# Mutating a nanobody against a Campylobacterota beta-lactamase

The target is a protein from Campylobacterota annotated as a beta-lactamase, and the sequence used here may be just one domain of it. The site is a mostly helical surface where aromatic and other hydrophobic side chains mix with polar and charged ones. The binder is a nanobody of 124 residues.

Target sequence: MKKLNYLFIILSSASLLLYGGEMTQRSFEATLKKCEAEDNGAACAKLYYYFISSKRAYLADLQLDKQKALYYAKKACVLNDRDGCVTAGMTLYYGDQHAGIARDKESGRGLLKKACELGQDDVCTFFLNPNF

Starting nanobody: QVQLQESGGGLVQPGGSLRLSCAASGRTKGFGSMGWFRQAPGKGREFVASIGAFASFTDYTDSVKGRFTISRDNAKNTMYLQMNNLKPEDTATYYCARSKSWELSYRESDYDHWGQGTQVTVSS

A model of the two together, with the target as the first chain:
Amino acid sequence: MKKLNYLFIILSSASLLLYGGEMTQRSFEATLKKCEAEDNGAACAKLYYYFISSKRAYLADLQLDKQKALYYAKKACVLNDRDGCVTAGMTLYYGDQHAGIARDKESGRGLLKKACELGQDDVCTFFLNPNF
Amino acid sequence: QVQLQESGGGLVQPGGSLRLSCAASGRTKGFGSMGWFRQAPGKGREFVASIGAFASFTDYTDSVKGRFTISRDNAKNTMYLQMNNLKPEDTATYYCARSKSWELSYRESDYDHWGQGTQVTVSS
Repeated sequence: MKKLNYLFIILSSASLLLYGGEMTQRSFEATLKKCEAEDNGAACAKLYYYFISSKRAYLADLQLDKQKALYYAKKACVLNDRDGCVTAGMTLYYGDQHAGIARDKESGRGLLKKACELGQDDVCTFFLNPNF
Repeated sequence: QVQLQESGGGLVQPGGSLRLSCAASGRTKGFGSMGWFRQAPGKGREFVASIGAFASFTDYTDSVKGRFTISRDNAKNTMYLQMNNLKPEDTATYYCARSKSWELSYRESDYDHWGQGTQVTVSS
């Protein structure tokens, strides 16, 4: 997949001819701006998804990066995004040995509790299961 | 062990709709992700849609986006695939699958429990 650098800034429908790739790259860059510049929690939660999917990693020079995915999920949770709390919480609760993410059940449960408080009802029942 | 049973397949005209169900039974504890795969005659099994341990996380193969909706009801241990605007190329045996992981996956190898399949035929 080729990188569509600054051409997104000078956009006309005829000038790129990479419409599919351009839309995908522009969507990623817009999401990144919303997350990092505008503190949009939902956008940060979407970035998690972009970094864990090899199919979406082809969109630009994205590489699979579960550490970066966790970073954005945690940021989303700080910004009170429910999905970010779920994904960061589950990642920490189970760990990911292959990605070098140590299991941290206490931190994971804390983020899942926050997801429950933000309205993720099926996560709320997570705390009632004595095996978790 | 987990057992999965699909239902809801059948014969439908192009443009029609079907709703597939996948009932999970047995040791269904935990919050595994689930998915739908399909296999057309003479082809390999391919990813259709997946849903995470919690219902807000979904993914779809490009050819079904906007037409298919995956959902799950954890209280019933059942996953659904609502298929709208069906086309002849959607004709296949549809399989539900479950992973031990909570994460979404499009990869067949990440799923360790499979149903026996239900036939969907789209034909005039």

Every structure here is a prediction, and every verdict on binding is computed from the predicted interface rather than measured. Residues are numbered sequentially along each chain, with no antibody numbering scheme.

## The starting interface

In the nanobody's CDR1, Phe31 rests against the target's Phe126. In CDR2, Phe54 covers the target's Val86, Met90, Asp122 and Val123, Ser56 hydrogen-bonds to Asp83, and Phe57 lies against Asp83, Val86 and Thr87. The nanobody's Asp59 touches and hydrogen-bonds to the target's Tyr49 and forms a salt bridge with Arg56.

In CDR3, Trp102 spreads over the target's Thr87, Met90, Thr91 and Tyr94. Its neighbor Glu103 hydrogen-bonds to the target's Tyr48 and pairs with Lys66, but also sits near the like-charged Asp96. The nanobody's Leu104 and Tyr106 touch the target's Tyr49 and Lys55, respectively.

Each mutant is built on the running best and compared with it, beginning with this design.

## S56N and F57L

With S56N and F57L in CDR2, predicted affinity is higher. Ser56 hydrogen-bonded to the target's Asp83, whereas the longer Asn56 lies against Asp83 and Val86 and hydrogen-bonds to Thr87. Leu57 leaves that patch, where Phe57 sat, for the target's Tyr48. The nanobody shifts, and its Phe54 backbone gains a hydrogen bond to the target's Gln120.

Asparagine may suit this partly polar spot by supplying both surface contact and a hydrogen bond, though neither mutation is tested alone. This mutant becomes the running best.

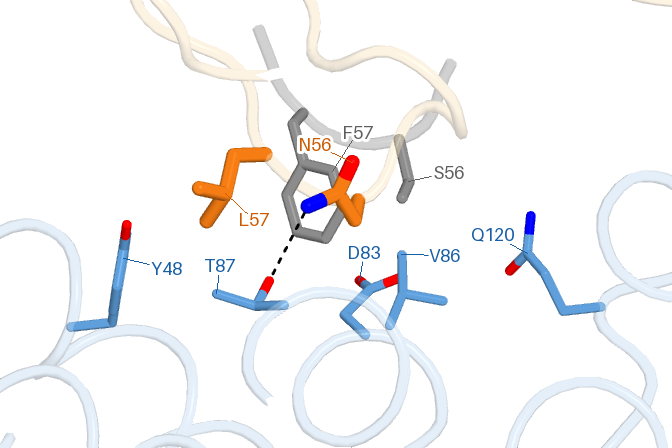
S56N and F57L near the target's Tyr48, Asp83, Val86, Thr87 and Gln120, with old side chains in gray, new ones in orange and target residues in blue. Only one of the repeated predictions is pictured each time, with dashes for its possible hydrogen bonds; the text goes by what most predictions agree on, which may be fewer bonds.

## N56L and D59R

N56L and D59R, both in CDR2, are predicted to destabilize the complex greatly. The mutant has no reliable docked position, so only its former contacts can guide an explanation. Leucine cannot make Asn56's hydrogen bond to the target's Thr87, and arginine puts a long, positive side chain where Asp59 bonded to the target's Tyr49. Either could be responsible.

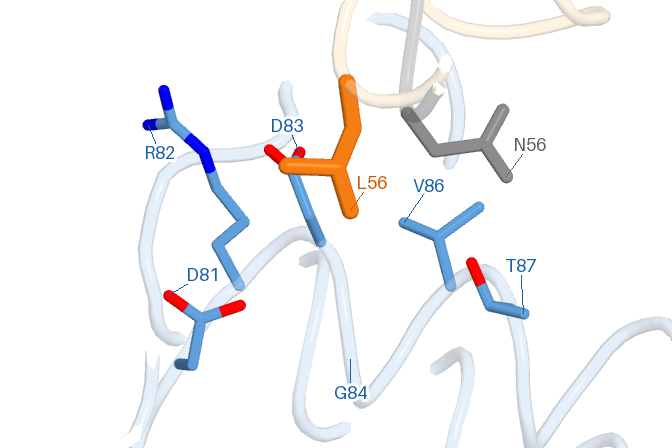
N56L overlaid on the earlier pose, near the target's Asp83, Val86 and Thr87.

## K29Y, F31M, N56M and D59Q

Predicted binding is much weaker with K29Y and F31M in CDR1 and N56M and D59Q in CDR2. The nanobody's Lys29 had no steady partner, while Phe31 nestled among the target's Phe126, Phe127 and Phe132. Methionine lacks the amide that Asn56 offered the target's Thr87, and glutamine changes both reach and charge opposite Tyr49. With no dependable model of the complex, these effects cannot be separated.

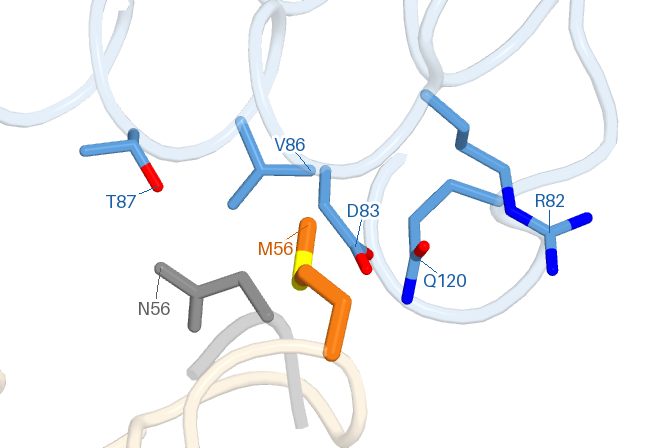
N56M superimposed on the earlier pose, beside the target's Asp83, Val86 and Thr87.

## F31Y, N56G, W102G and Y106L

The combination of F31Y, N56G, W102G and Y106L is predicted to be severely damaging, and its placement is uncertain. The glycines remove Asn56's amide and Trp102's broad ring, which both met the target around Thr87, plausibly a heavy loss. Tyr31 adds a hydroxyl where the nanobody faced phenylalanines, and Leu106 cannot keep Tyr106's hydrogen bond to the target's Ser54.

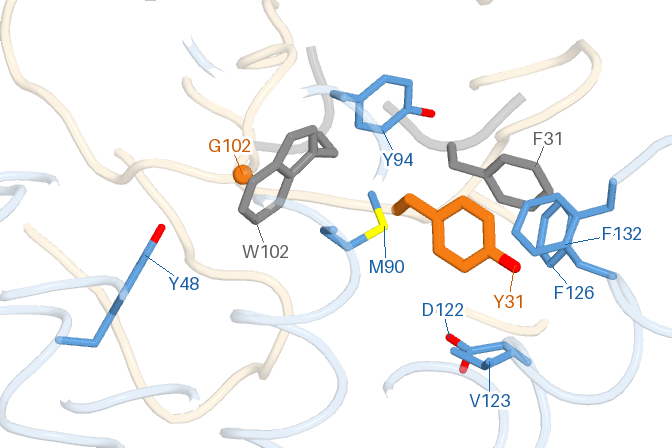
F31Y and W102G with the target's Met90, Tyr94, Phe126 and Phe132.

## S33T, N56S, L57F and E103G

S33T, N56S, L57F and E103G give far lower predicted affinity, with no convincing binding mode. The CDR2 mutations restore the starting residues, undoing the pair that touched the target's Asp83, Val86, Thr87 and Tyr48. The nanobody's Ser33 had no lasting contact, and removing Glu103 should relieve repulsion from the target's Asp96. Contacts therefore explain little of so large a drop, though glycine might loosen CDR3.

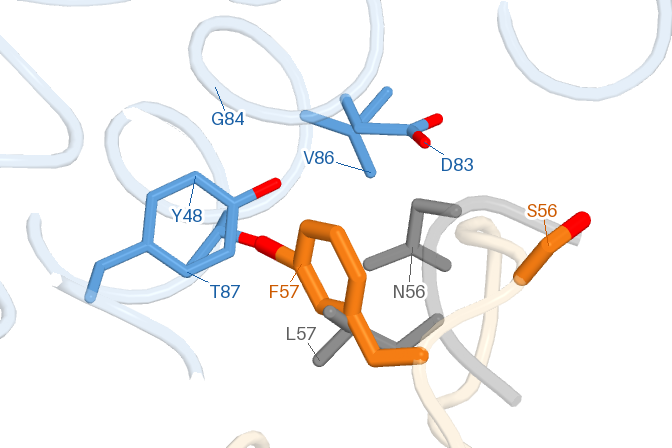
L57F and N56S alongside the target's Tyr48, Asp83, Val86 and Thr87.

## F31Y and W102I

Pairing F31Y in CDR1 with W102I in CDR3 is predicted to be strongly deleterious, and the docking is unresolved. Isoleucine is hydrophobic, but probably too small to span the target's Thr87, Met90, Thr91 and Tyr94 as tryptophan did. The hydroxyl of Tyr31, aimed at a cluster of target phenylalanines, could also contribute.

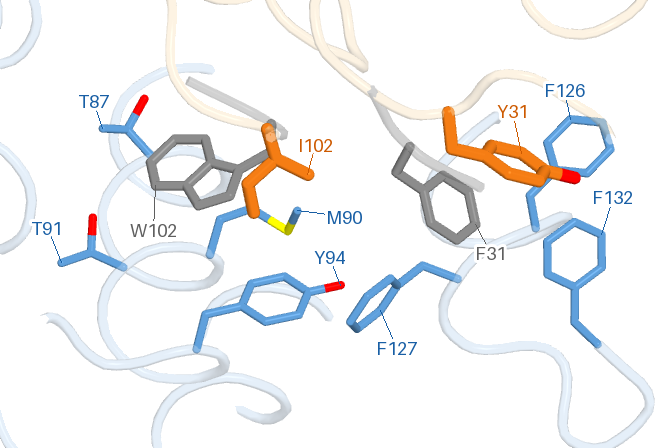
W102I and F31Y placed on the earlier pose, with the target's Met90, Tyr94, Phe126 and Phe132.

## F54N and Y106Q

With F54N in CDR2 and Y106Q in CDR3, predicted binding weakens sharply. No trustworthy arrangement emerges. The nanobody's Phe54 filled a largely hydrophobic patch formed by the target's Val86, Met90, Asp122, Val123 and Phe127, which a small polar amide would likely cover poorly. Gln106 can still form hydrogen bonds, but may not reach the target's Ser54.

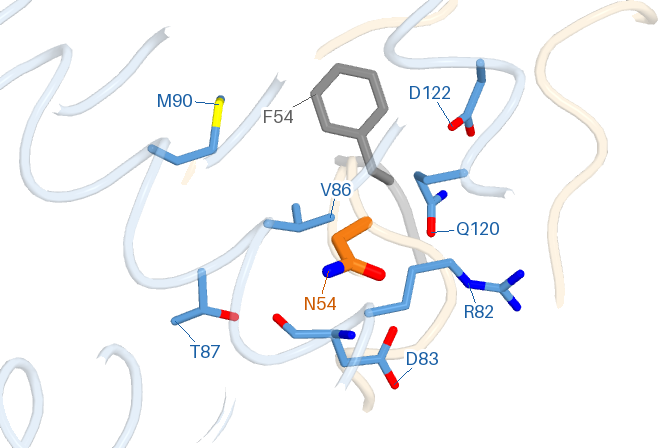
F54N mapped onto the earlier pose, near the target's Val86, Met90, Gln120 and Asp122.

## F54K and A55N

The neighboring CDR2 mutations F54K and A55N are predicted to be highly damaging, leaving the nanobody's position in doubt. Lysine might seem a partner for the target's Asp122, but it trades a flat ring for a flexible, charged chain beside Val86 and Met90. Asn55 also adds bulk where alanine only grazed the target's Asp83.

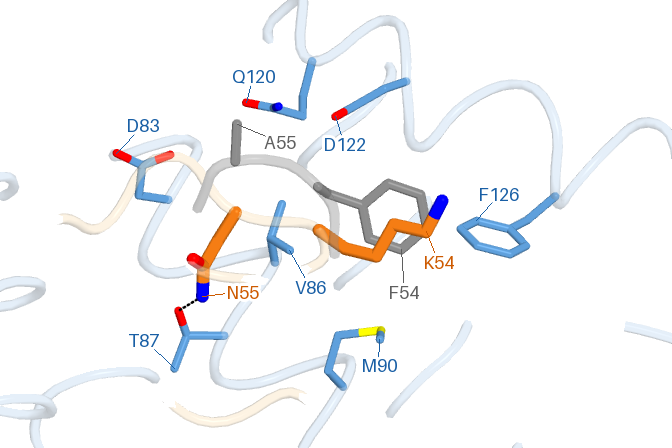
F54K and A55N with the target's Asp83, Val86, Met90 and Asp122.

## F31I, F54N, D59L and W102F

Predicted affinity falls steeply for F31I, F54N, D59L and W102F. The nanobody loses the rings facing the target's Phe126 and Val123, gives up Asp59's hydrogen bond to the target's Tyr49, and offers a smaller ring to Thr91 and Tyr94. The complex cannot be modelled with confidence, and no single mutation can take the blame.

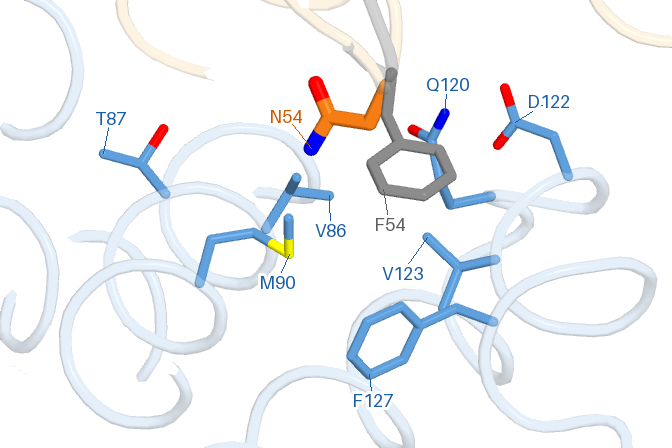
F54N set on the earlier pose, among the target's Val86, Met90, Val123 and Phe127.

## F31V and D59N

F31V in CDR1 and D59N in CDR2 lower predicted affinity. Val31 still touches the target's Phe126 and Phe132 but no longer reaches Phe127. Asn59 keeps the hydrogen bond to the target's Tyr49 while losing the close contact around it. A neutral amide generally accepts hydrogen bonds less strongly than a carboxylate, which may matter here, though the valine could share the cost.

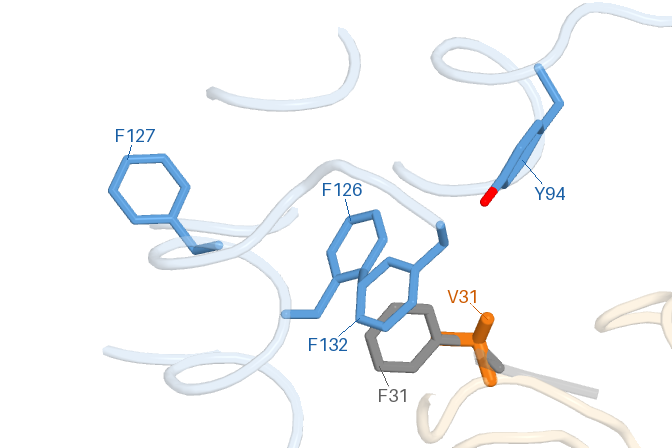
F31V facing the target's Tyr94, Phe126, Phe127 and Phe132.

## F54L and W102N

Together, F54L and W102N are predicted to destabilize the complex severely, and no clear docking remains. Both replaced rings leaned on the target's Met90. Leucine keeps position 54 hydrophobic but offers less surface, while asparagine is much smaller and more polar than Trp102. Shrinking both probably leaves this part of the target poorly covered.

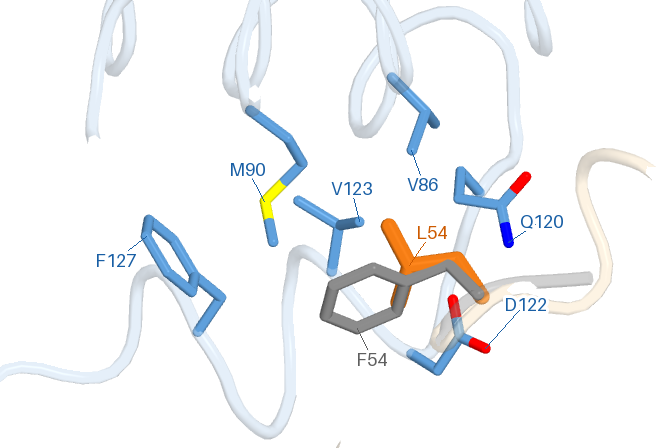
F54L overlaid on the earlier pose, with the target's Val86, Met90, Val123 and Phe127.

## D59Y and W102E

For D59Y and W102E, predicted binding is far weaker. The fit is too uncertain to assign new contacts. Glutamate would put a charge where tryptophan covered the target's uncharged Thr87, Met90, Thr91 and Tyr94, and burying an unpaired charge is costly. Tyr59 may also be too bulky to reproduce aspartate's bond to the target's Tyr49.

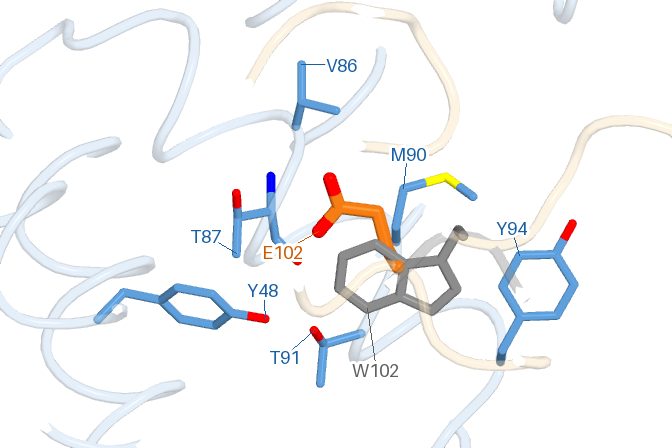
W102E near the target's Thr87, Met90, Thr91 and Tyr94.

## A55M, N56G, L57R and Y106R

The set A55M, N56G, L57R and Y106R is predicted to be deleterious. Met55 takes over contact with the target's Asp83 and Val86, but Gly56 holds nothing, so its bond to Thr87 is gone. Arg57 meets the target's Tyr49 instead of Tyr48, and Arg106 loses the bond to Ser54.

The nanobody shifts. Its Gly32 backbone now bonds to the target's Tyr94 and its Trp102 reaches Tyr48, while the Phe54 backbone lets go of Gln120 and Asp59 leaves Tyr49. The gains apparently fail to repay the losses.

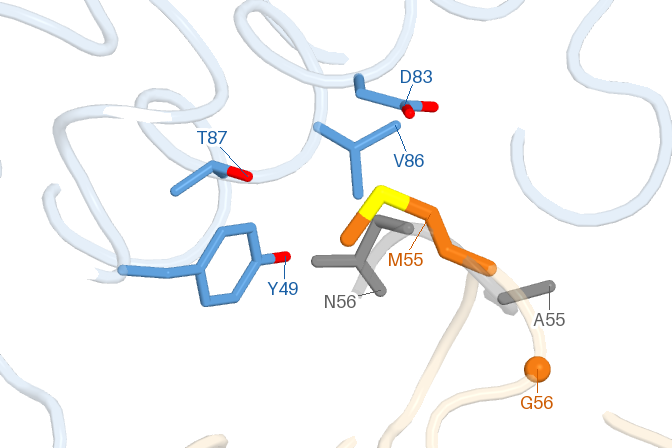
A55M and N56G beside the target's Tyr49, Asp83, Val86 and Thr87.

## F31L, F54M, A55V and D59Y

F31L, F54M, A55V and D59Y reduce predicted affinity greatly, with no credible placement on the target. Leu31 and Met54 stay hydrophobic but lose their flat rings, Val55 adds bulk near the target's Asp83, and Tyr59 removes the carboxylate facing Tyr49. Hydrophobic character alone may be too little at position 54, although this mutant does not isolate that.

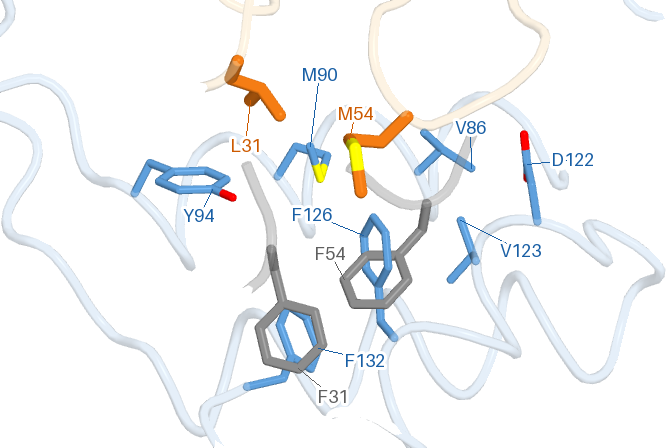
F54M and F31L with the target's Val86, Met90, Val123, Phe126 and Phe132.

## F31P, L57F, T58S and Y106L

With F31P, L57F, T58S and Y106L, predicted binding is much stronger. Where Leu57 touched only the target's Tyr48, Phe57 settles among Ala45, Tyr48, Tyr49 and Thr87. The nanobody's Glu103 also comes to rest against the target's Tyr48 and is no longer near Asp96.

Elsewhere there is less contact. Pro31 keeps only the target's Phe126, Leu106 brushes Tyr49 in place of the bond to Ser54, and position 58 still has no steady partner. The ring at 57 is thus a plausible source of the gain, though proline could also help by stiffening CDR1. The starting design had Phe57 too, but beside Ser56 it occupied a different spot, so context seems important. All four mutations carry forward into the new running best.

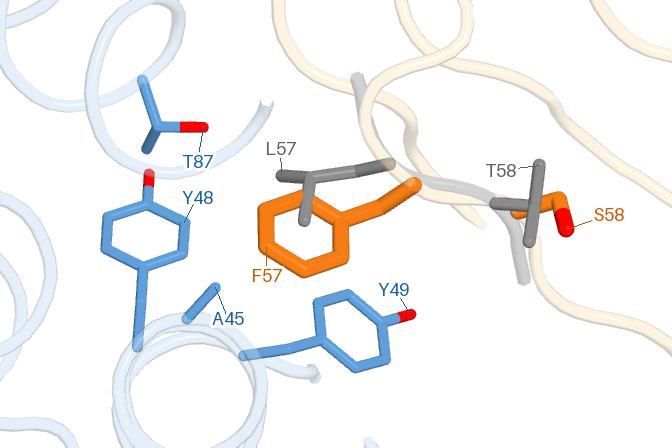
L57F and T58S with the target's Ala45, Tyr48, Tyr49 and Thr87.

## G30L, N56S, F57Y and D59S

G30L, N56S, F57Y and D59S are predicted to be very damaging. In CDR1, Leu30 reaches the target's Tyr94 and Phe126, where glycine only skimmed Phe132. However, Ser56 abandons the target's Asp83, Val86 and Thr87 to bond with Tyr49, Tyr57 retains only Tyr49, and Ser59 loses its hold.

The nanobody moves, parting its Glu103 and Leu104 from the target's Tyr48 and Tyr49. The added CDR1 contact seems unable to offset a dislodged CDR2.

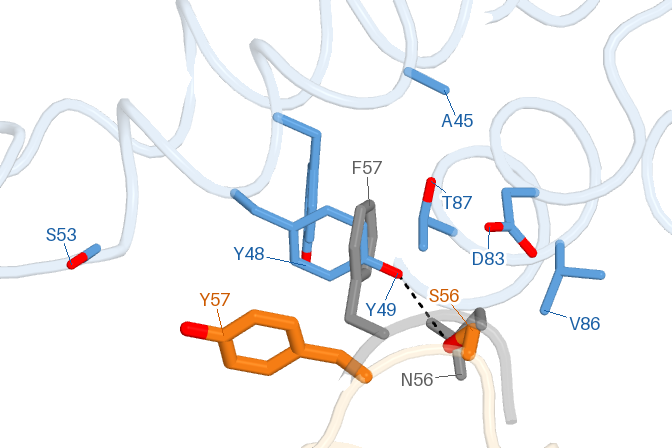
F57Y and N56S near the target's Tyr48, Tyr49, Asp83, Val86 and Thr87.

## F57E and D59I

Predicted affinity is far lower with F57E and D59I in CDR2. Glu57 touches only the target's Tyr49, and Ile59, unable to hydrogen-bond through its side chain, has no steady contact. As the nanobody shifts, its unmutated Asn56 loses the target's Asp83 and Thr87, and its Glu103 slips off Tyr48. This suggests that positions 57 and 59 help hold their neighbors in place.

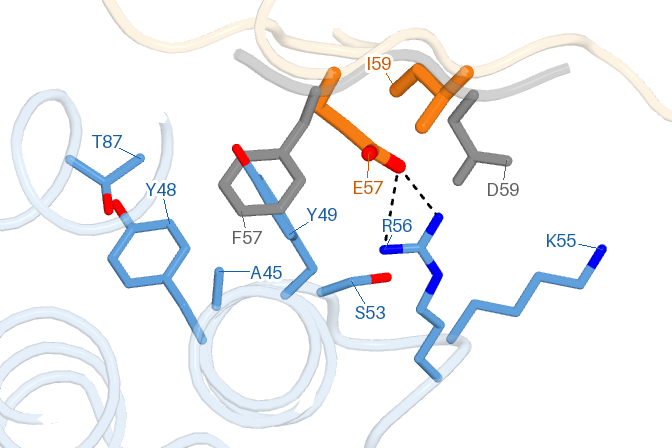
F57E and D59I with the target's Ala45, Tyr48, Tyr49, Arg56 and Thr87.

## The overall best design

The best design is the F31P, L57F, T58S and Y106L mutant. Because position 57 returns to phenylalanine, it differs from the start by F31P, S56N, T58S and Y106L. Its predicted affinity is far higher than the start's, and its interface is modelled with confidence.

Final nanobody: QVQLQESGGGLVQPGGSLRLSCAASGRTKGPGSMGWFRQAPGKGREFVASIGAFANFSDYTDSVKGRFTISRDNAKNTMYLQMNNLKPEDTATYYCARSKSWELSLRESDYDHWGQGTQVTVSS

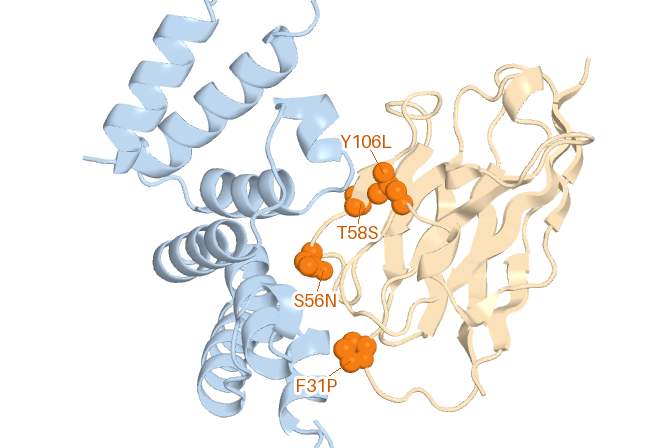
The whole final complex, with the target in pale blue, the nanobody in pale orange and side chains that differ from the start as orange spheres.

## What this target wants from a binder

The predictions favor large aromatic side chains at three nanobody positions. Phe54 covers the target's Val86, Met90, Asp122 and Val123, with a backbone bond to Gln120. Trp102 spans the target's Thr87, Met90, Thr91 and Tyr94, and Phe57 fits among Ala45, Tyr48, Tyr49 and Thr87.

They also favor short polar side chains alongside those rings: Asn56 bonding to the target's Thr87, and Asp59 to its Tyr49. In the final model, the nanobody's Glu103 and Leu104 add contact with the target's Tyr48 and Tyr49. Framework residues join in, with Asn74 bonding to the target's Asp122 and Asp62 pairing with its Lys55, although the nanobody's Lys65 lies near that same positive charge. Positions 31 and 106 need not be aromatic, as proline and leucine serve in the best design.

The predictions argue against shrinking or charging the rings at 54 and 102, putting a charge at 57, or replacing Asn56 or Asp59. Every mutant that does so has lower predicted affinity, but each carries other mutations too, so these preferences remain inferences from combinations.